Designing a minibinder against FlgN

The target is the FlgN protein from Sporomusaceae, or possibly one domain of it.

Target sequence: MNDAALQVKWQDYLFLTEEMKKFLQKNELDMFLSLLDQREAIQKEIQAAKEDHPFYVSTEGRALLCNIQQANQAMMMSFQMVFNGLRKRENISNAYEGMVSVTGTFLNRNT

Starting binder: MSDEKLEYLREIVAEKAEEIDDEELAEQFLDVLDEFREAVREPGSREARLVFFQLVQLLAGDLTGIEFDDDDRAELMEVAHELYEEVREEEAA

Computed backbone of the complex, before any changes:
Amino acid sequence: MNDAALQVKWQDYLFLTEEMKKFLQKNELDMFLSLLDQREAIQKEIQAAKEDHPFYVSTEGRALLCNIQQANQAMMMSFQMVFNGLRKRENISNAYEGMVSVTGTFLNRNT
Amino acid sequence: MSDEKLEYLREIVAEKAEEIDDEELAEQFLDVLDEFREAVREPGSREARLVFFQLVQLLAGDLTGIEFDDDDRAELMEVAHELYEEVREEEAA
């Protein structure tokens, strides 16, 4: 795989990662999973290239991989917020029921 | 699907959870495994796919900073991938 083809694959990987984050923020998990499937397919194509490929030591390659790492970290933070948010909503609801039996206000607002 | 692969993953993750100095994080790790075990009993679920993605990220160390030895990580990722493909095949059927 030549440099230009590999760069396009990594650019697609970055684009998909940013789209995954966007749909996580919209709470659209089906789209997130569809994009994840596409990203995994691209990752398999990228793995066909050698680890010593000249792209990885180039200025453009290093910059793109750095951007990908940052985008992946931001996406994973959004994923954790969505996943923990579902768990926290259940736990917070139980905690608020306990707190509201003491304070009495919250249940009137959530029903 | 192979219960042996799931049991192997559970054993390794449980051992790593004992090494974690964050009790809340260790509980989350074990919760993810429990959710995955239940989700595998109901193939085709979106929840199984999401929980598997989270398991893969935990094994890679991206979510928590938990690091496996390189050899262990490679083996665990291979087993997790095989298990995931079995779940996907059941989901597609």

Every structure and outcome here is a computer prediction, and none has been tested by experiment.

1. Problem: The binder's Leu50, in helix 3, packs against the target's Leu29, Phe32, Leu33 and Phe79, while its Arg88, in helix 4, grazes target Asp37. How do the swaps L50F and R88L fare against the first incumbent, the starting design? Solution: The variant is inferior by the score and has no reliable pose. A rigid ring may fit poorly where leucine sits, but either swap could be responsible.

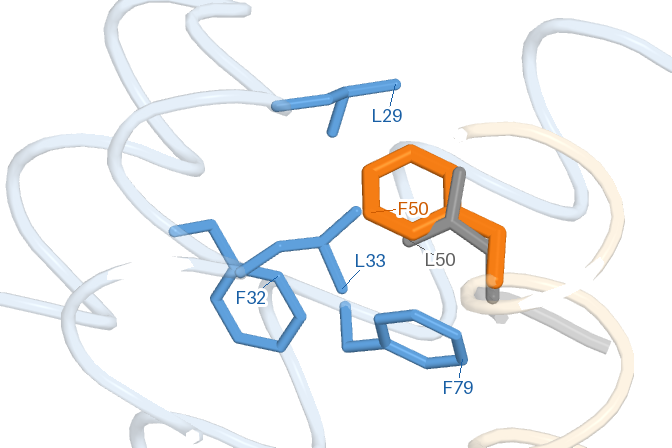
L50F beside target Leu29, Phe32, Leu33 and Phe79, with the old side chain gray, the new one orange and the target's residues blue. Each close-up shows one of several predicted models, with close polar atoms joined by dashes; the text goes by what most predictions agree on, which may be fewer bonds.

2. Problem: In helix 3, binder Arg49 lies against the target's Leu33 and Leu36 and forms salt bridges with Asp37 and Glu40. What does R49N do? Solution: It gives an inferior score, and the binder cannot be placed with confidence. Asparagine is short and neutral, so it probably supplies neither the packing of arginine's long stem nor the charge that complements this acidic patch.

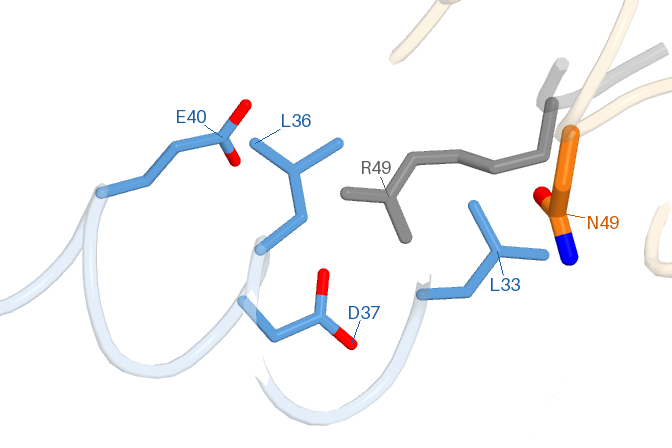
R49N with target Leu33, Leu36, Asp37 and Glu40.

3. Problem: Binder Phe53, also in helix 3, rests among the target's Phe32, Leu36, Met75, Met76 and Phe79. Can valine stand in for it, as F53V? Solution: By the score this variant is inferior, and no dependable pose emerges. Valine is hydrophobic but much smaller, and likely cannot fill the space that the flat ring occupies.

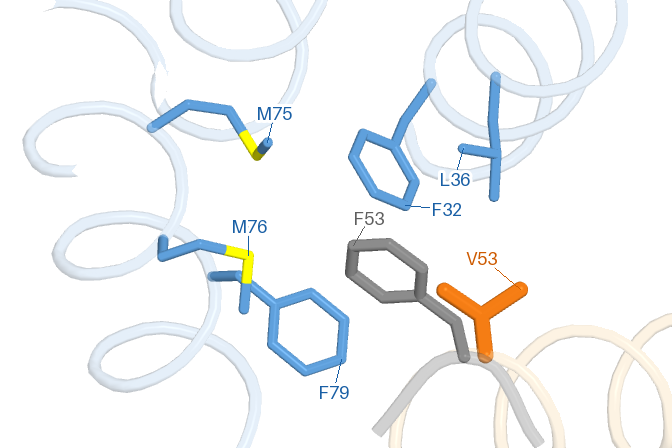
F53V among target Phe32, Leu36, Met75, Met76 and Phe79.

4. Problem: The binder's Val51, in helix 3, has no lasting contact with the target. What follows from V51A? Solution: The variant is far superior by the score and becomes the incumbent. Ala51 brushes target Phe83, the pose shifts, and binder Leu63 moves from target Met76 to Gln80. Alanine suits a helix better than branched valine does, and its small size may let helix 3 settle more comfortably against the target.

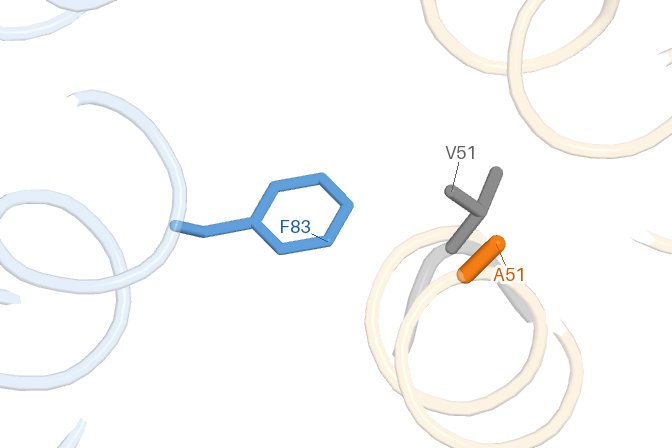
V51A next to target Phe83.

5. Problem: Neither Ala14 in the binder's helix 1 nor Glu82 in its helix 4 touches the target steadily. Do A14E and E82A matter? Solution: They do, as the pair is inferior by the score. The pose shifts, though both positions remain out of contact. The contacts offer no explanation, and an effect on the binder's own fold is only a guess.

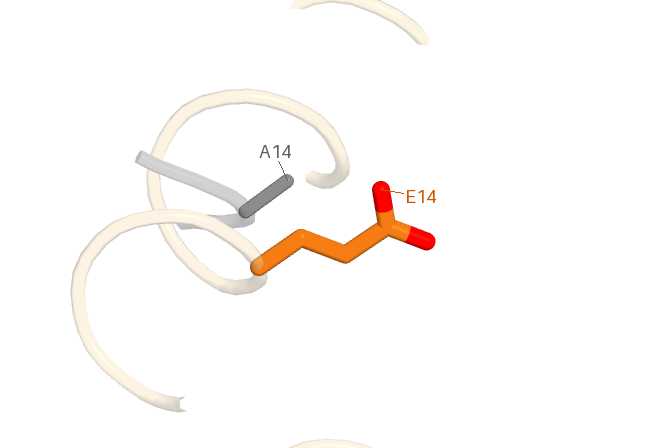
A14E, with no target residue near enough to be drawn.

6. Problem: In the incumbent, binder Leu50 packs against the target's Phe32, Leu33, Phe79 and Phe83, and binder Asp70, in helix 4, just reaches target Asn108. What happens with L50W and D70E? Solution: The score marks this variant as far inferior, and its placement is uncertain. Tryptophan may be too bulky for this hydrophobic site, which would also fit the L50F result, although D70E could contribute.

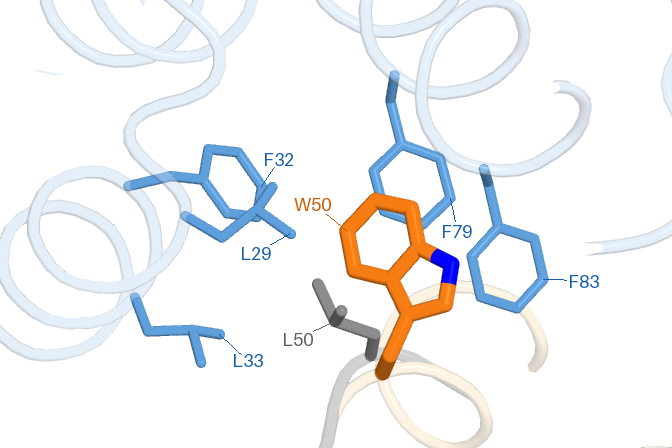
L50W with target Leu29, Phe32, Leu33, Phe79 and Phe83.

7. Problem: Binder Glu47, in helix 3, makes no steady contact with the target. How does E47L compare with the incumbent? Solution: It is far inferior by the score. Leu47 packs against target Phe83, but the binder adopts a different pose. The new hydrophobic side chain may favor a competing arrangement, and removing a negative charge near target Arg87 may also hurt. An added contact need not improve a design.

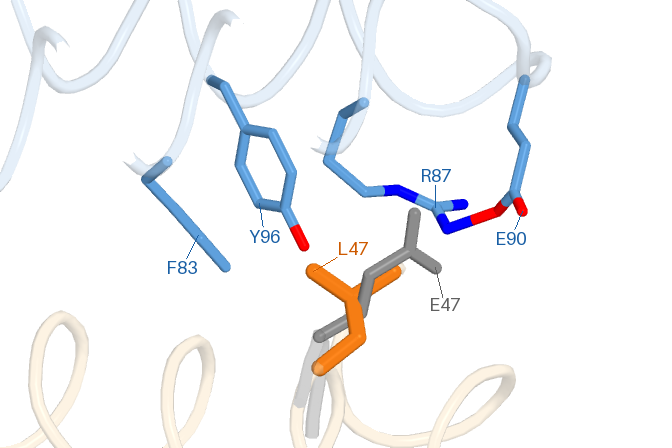
E47L near target Phe83, Arg87, Glu90 and Tyr96.

8. Problem: The binder's Gln54, in helix 3, lies against the target's Phe79 and Phe83, and its loop residue Leu63 against target Gln80. What comes of Q54M with L63M? Solution: A far inferior score results, with no trustworthy pose. Methionine lacks glutamine's hydrogen-bonding amide and is more flexible than leucine. Either difference could unsettle the interface, and this variant cannot separate them.

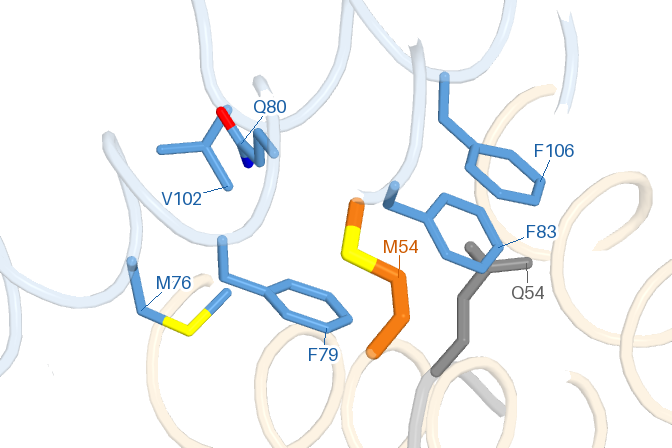
Q54M with target Met76, Phe79, Gln80 and Phe83.

9. Problem: Binder Gly44, in the loop before helix 3, has no regular target contact, and Ala60, in that helix, grazes target Thr105. Where do G44D and A60N leave the design? Solution: This variant is superior by the score, so both swaps enter the incumbent. Neither new residue touches the target steadily. The pose shifts, binder Arg46 leaves target Leu29, and binder Arg49 loses its salt bridge to target Asp37. These losses do not explain the gain. Aspartate and asparagine often stabilize helix ends and may do so here, but neither can be credited alone.

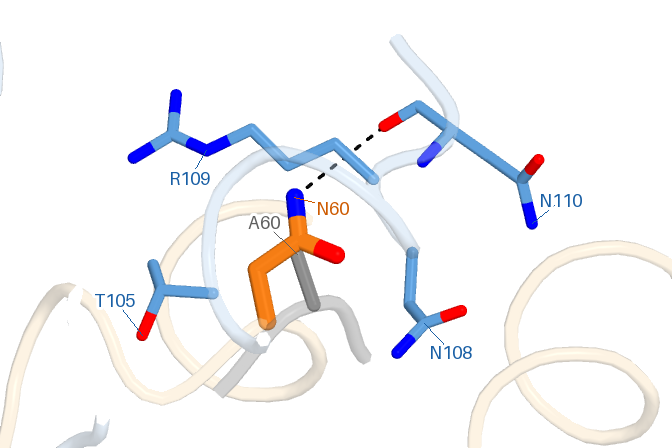
A60N near target Thr105, Asn108, Arg109 and Asn110.

10. Problem: Thr64, in the binder's loop after helix 3, holds no steady contact with the target. What is the effect of T64V, which replaces a hydroxyl with a methyl? Solution: The variant ranks as inferior by the score. Val64 only skims target Gly98, and the pose shifts. The swap perhaps gives up a useful polar group without reaching enough target surface to compensate.

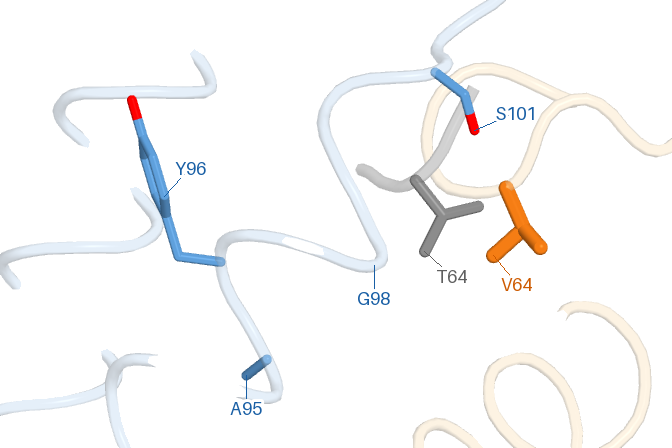
T64V near target Ala95, Tyr96, Gly98 and Ser101.

11. Problem: The binder's loop residue Glu42 lightly touches target Arg87, while binder Thr64 has no steady partner. How do E42F and T64E perform together? Solution: They prove far inferior by the score. Neither new residue keeps a target contact, and the pose shifts, although binder Arg49 regains its salt bridge to target Asp37. Losing the acid near Arg87 is one plausible cause, and placing a charge at position 64 is another.

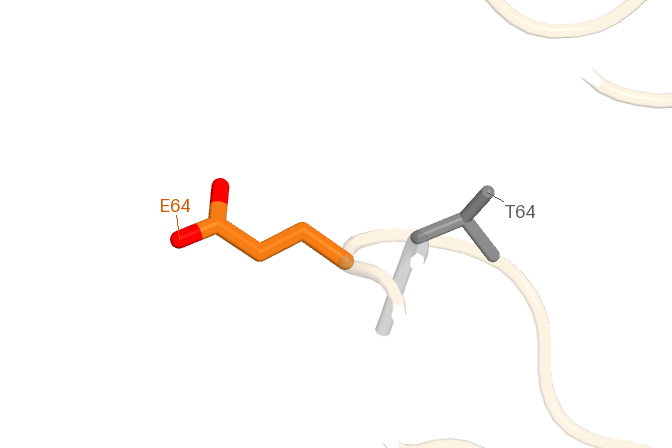
T64E, with no target residue within drawing range.

12. Problem: Binder Ala51 now packs against target Phe83, and binder Met77, in helix 4, has no consistent target contact. What do A51M and M77L bring? Solution: Measured against the incumbent, the score is far inferior. Met51 still meets Phe83 and Leu77 finds no partner, but in a shifted pose binder Leu50 loses the target's Leu29 and Phe79. Binder Arg49 regains target Asp37, and binder Leu63 picks up target Met76. A larger residue at 51 may lever Leu50 out of place, though M77L clouds that reading.

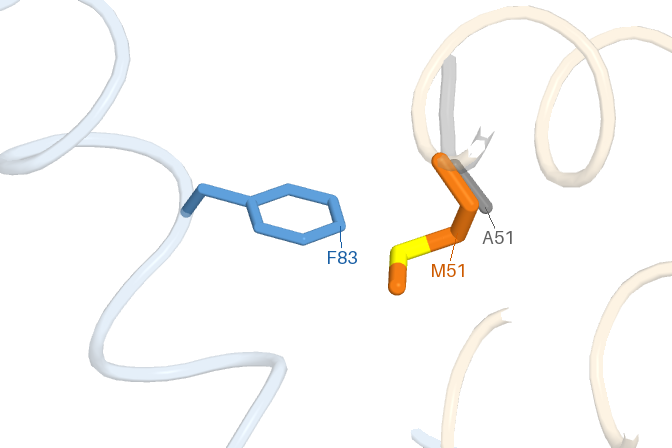
A51M beside target Phe83.

13. Problem: Gly61, in the binder's loop just past helix 3, makes no lasting target contact. Does it tolerate G61V? Solution: The variant comes out far inferior by the score. Val61 also stays out of contact, yet the pose shifts. Binder Phe53 reaches target Met20, binder Gln57 hydrogen-bonds to target Arg39, and the backbone of binder Asp62 bonds to target Gln69. Glycine permits backbone angles that valine resists, so the swap probably distorts the turn.

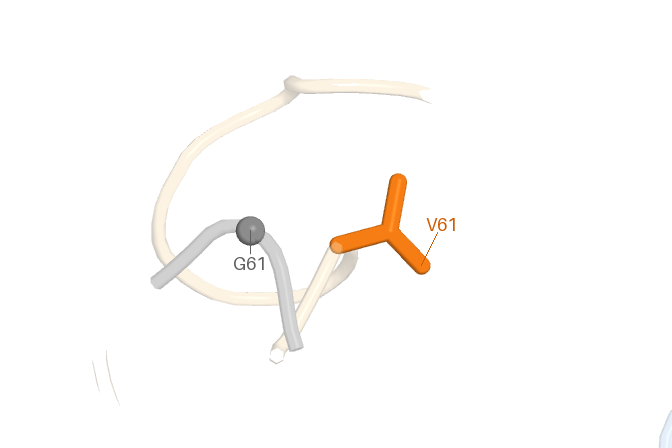
G61V, with no target residue close enough to appear.

14. Problem: Binder Thr64 still has no steady partner on the target. What does T64I yield? Solution: Its score is superior, and the incumbent takes on Ile64. The new side chain lightly touches the target's Ala95 and Tyr96, and binder Glu35 gains packing against target Phe83. Since valine is inferior here, hydrophobicity alone cannot be the reason. Isoleucine's extra carbon may provide the reach to this target loop, though the contact is faint.

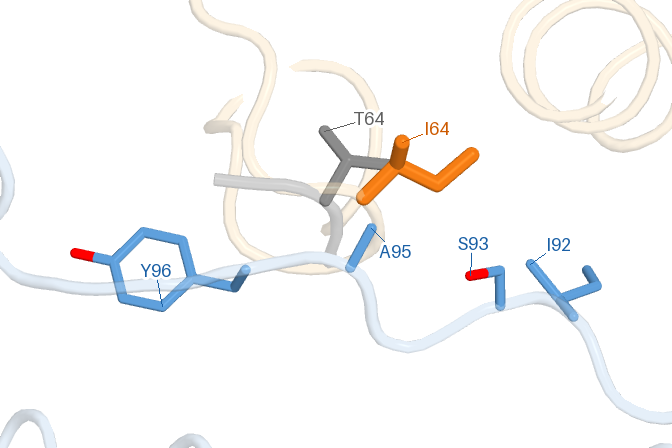
T64I with target Ile92, Ser93, Ala95 and Tyr96.

15. Problem: Binder Glu38, in helix 2, forms a salt bridge with target Arg87, and binder Leu50 sits among the target's Leu29, Phe32, Leu33, Phe79 and Phe83. What is the verdict on E38Q with L50F? Solution: Far inferior by the score, the variant has no convincing pose. It both removes a charge and may crowd the hydrophobic site. Each variant so far with a ring at 50 has lost its pose, but always with a second swap present.

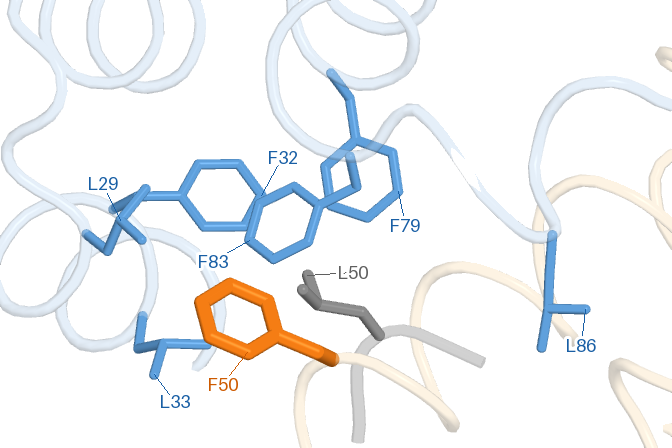
L50F among target Leu29, Phe32, Leu33, Phe79, Phe83 and Leu86.

16. Problem: Binder Ala51 brushes target Phe83, and binder Ile64 brushes target Ala95 and Tyr96. How does A51S fare alongside the reversion I64T? Solution: The combination is far inferior by the score. Ser51 packs against Phe83, Thr64 loses touch with the target, and the pose shifts, breaking the salt bridge from binder Glu38 to target Arg87. Undoing T64I likely explains part of the drop. Serine, more polar and less suited to helices than alanine, may explain the rest.

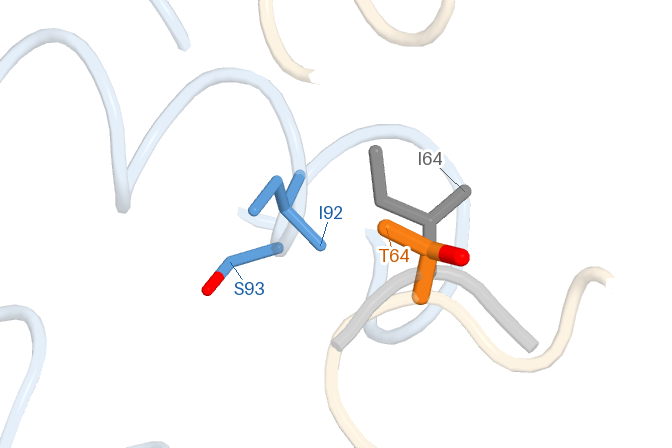
I64T near target Ile92 and Ser93.

17. Problem: In the incumbent, binder Glu38 pairs with target Arg87, and binder His81, in helix 4, grazes target Thr111. What results from E38Q and H81Y? Solution: The score puts this variant down as far inferior. Gln38 holds Arg87 by a hydrogen bond in place of the salt bridge, and Tyr81 has no steady contact. A neutral amide is expected to attract arginine less than a carboxylate does, but H81Y may share the blame.

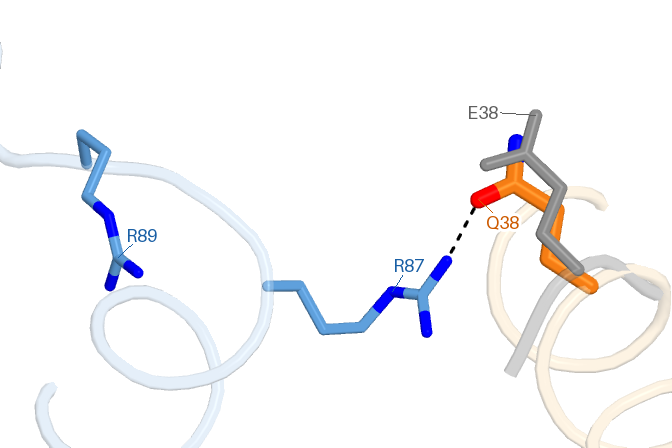
E38Q with target Arg87 and Arg89.

18. Problem: Binder Phe53 remains packed against the target's Phe32, Leu36, Met75, Met76 and Phe79. How does methionine serve there, as F53M? Solution: By the score, the swap is far inferior. Met53 touches the same residues, yet the binder takes a different pose. Together with F53V, this suggests that the site needs the broad, rigid shape of the ring, which neither a small branched group nor a flexible chain supplies.

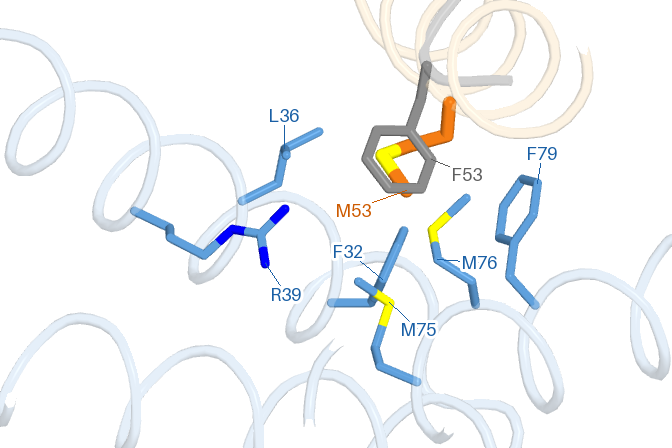
F53M among target Phe32, Leu36, Arg39, Met75, Met76 and Phe79.

19. Problem: The binder's Gly65, next to Ile64 in the loop, is in faint contact with target Tyr96. What does one added methyl group do, in G65A? Solution: It leaves the variant far inferior by the score. Ala65 has no steady contact, and binder Glu35 loses its packing against target Phe83. As at position 61, the loop may need a backbone shape that glycine adopts most easily.

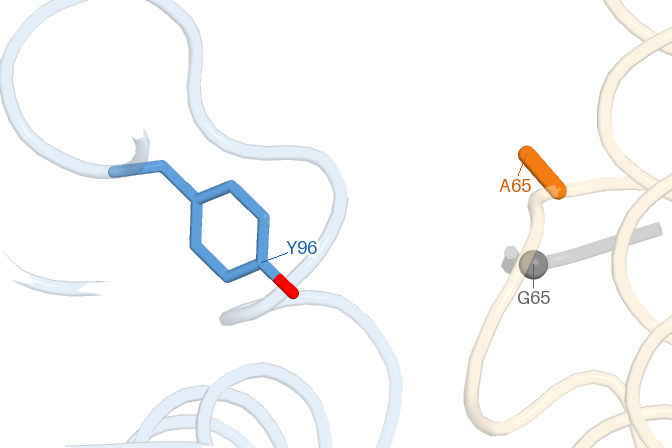
G65A beside target Tyr96.

The best design is variant 14, which carries G44D, V51A, A60N and T64I. It is far superior to the starting binder by the score, and its interface is predicted with confidence.

Final binder: MSDEKLEYLREIVAEKAEEIDDEELAEQFLDVLDEFREAVREPDSREARLAFFQLVQLLNGDLIGIEFDDDDRAELMEVAHELYEEVREEEAA

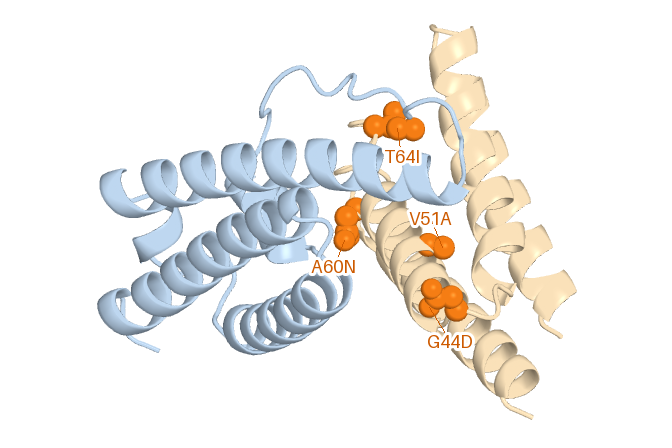
The whole final complex, with the target pale blue, the binder pale orange and the side chains that differ from the start as orange spheres.

What, then, does FlgN want from a binder? The predictions favor a hydrophobic center on binder helix 3. Leu50 fits among the target's Leu29, Phe32, Leu33, Phe79 and Phe83, and the ring of Phe53 among Phe32, Leu36, Met75, Met76 and Phe79. Beside them, binder Gln54 packs against both Phe79 and Phe83 and hydrogen-bonds to target Gln80, while binder Gln57 and Leu63 rest on target Met76 and Gln80 respectively.

Complementary charges flank that center. In the final model, binder Arg46 and Arg49 pair with target Asp30 and Glu40 respectively. Binder Glu35, Glu38, Glu42 and Glu47 gather around target Arg87, and Glu35 also pairs with target Arg89.

At the binder's margins, the predictions favor a small alanine at 51, isoleucine at 64, glycines at 61 and 65, and Asp44 with Asn60 as a pair. They argue against replacing Phe53 with valine or methionine, trading Arg49 or Glu47 for the neutral residues tried, or putting larger residues in place of the loop glycines at 61 and 65. Less certainly, because the swaps come in pairs, they also disfavor aromatic rings at 50, added bulk at 51 and the loss of the acid at 38 or 42.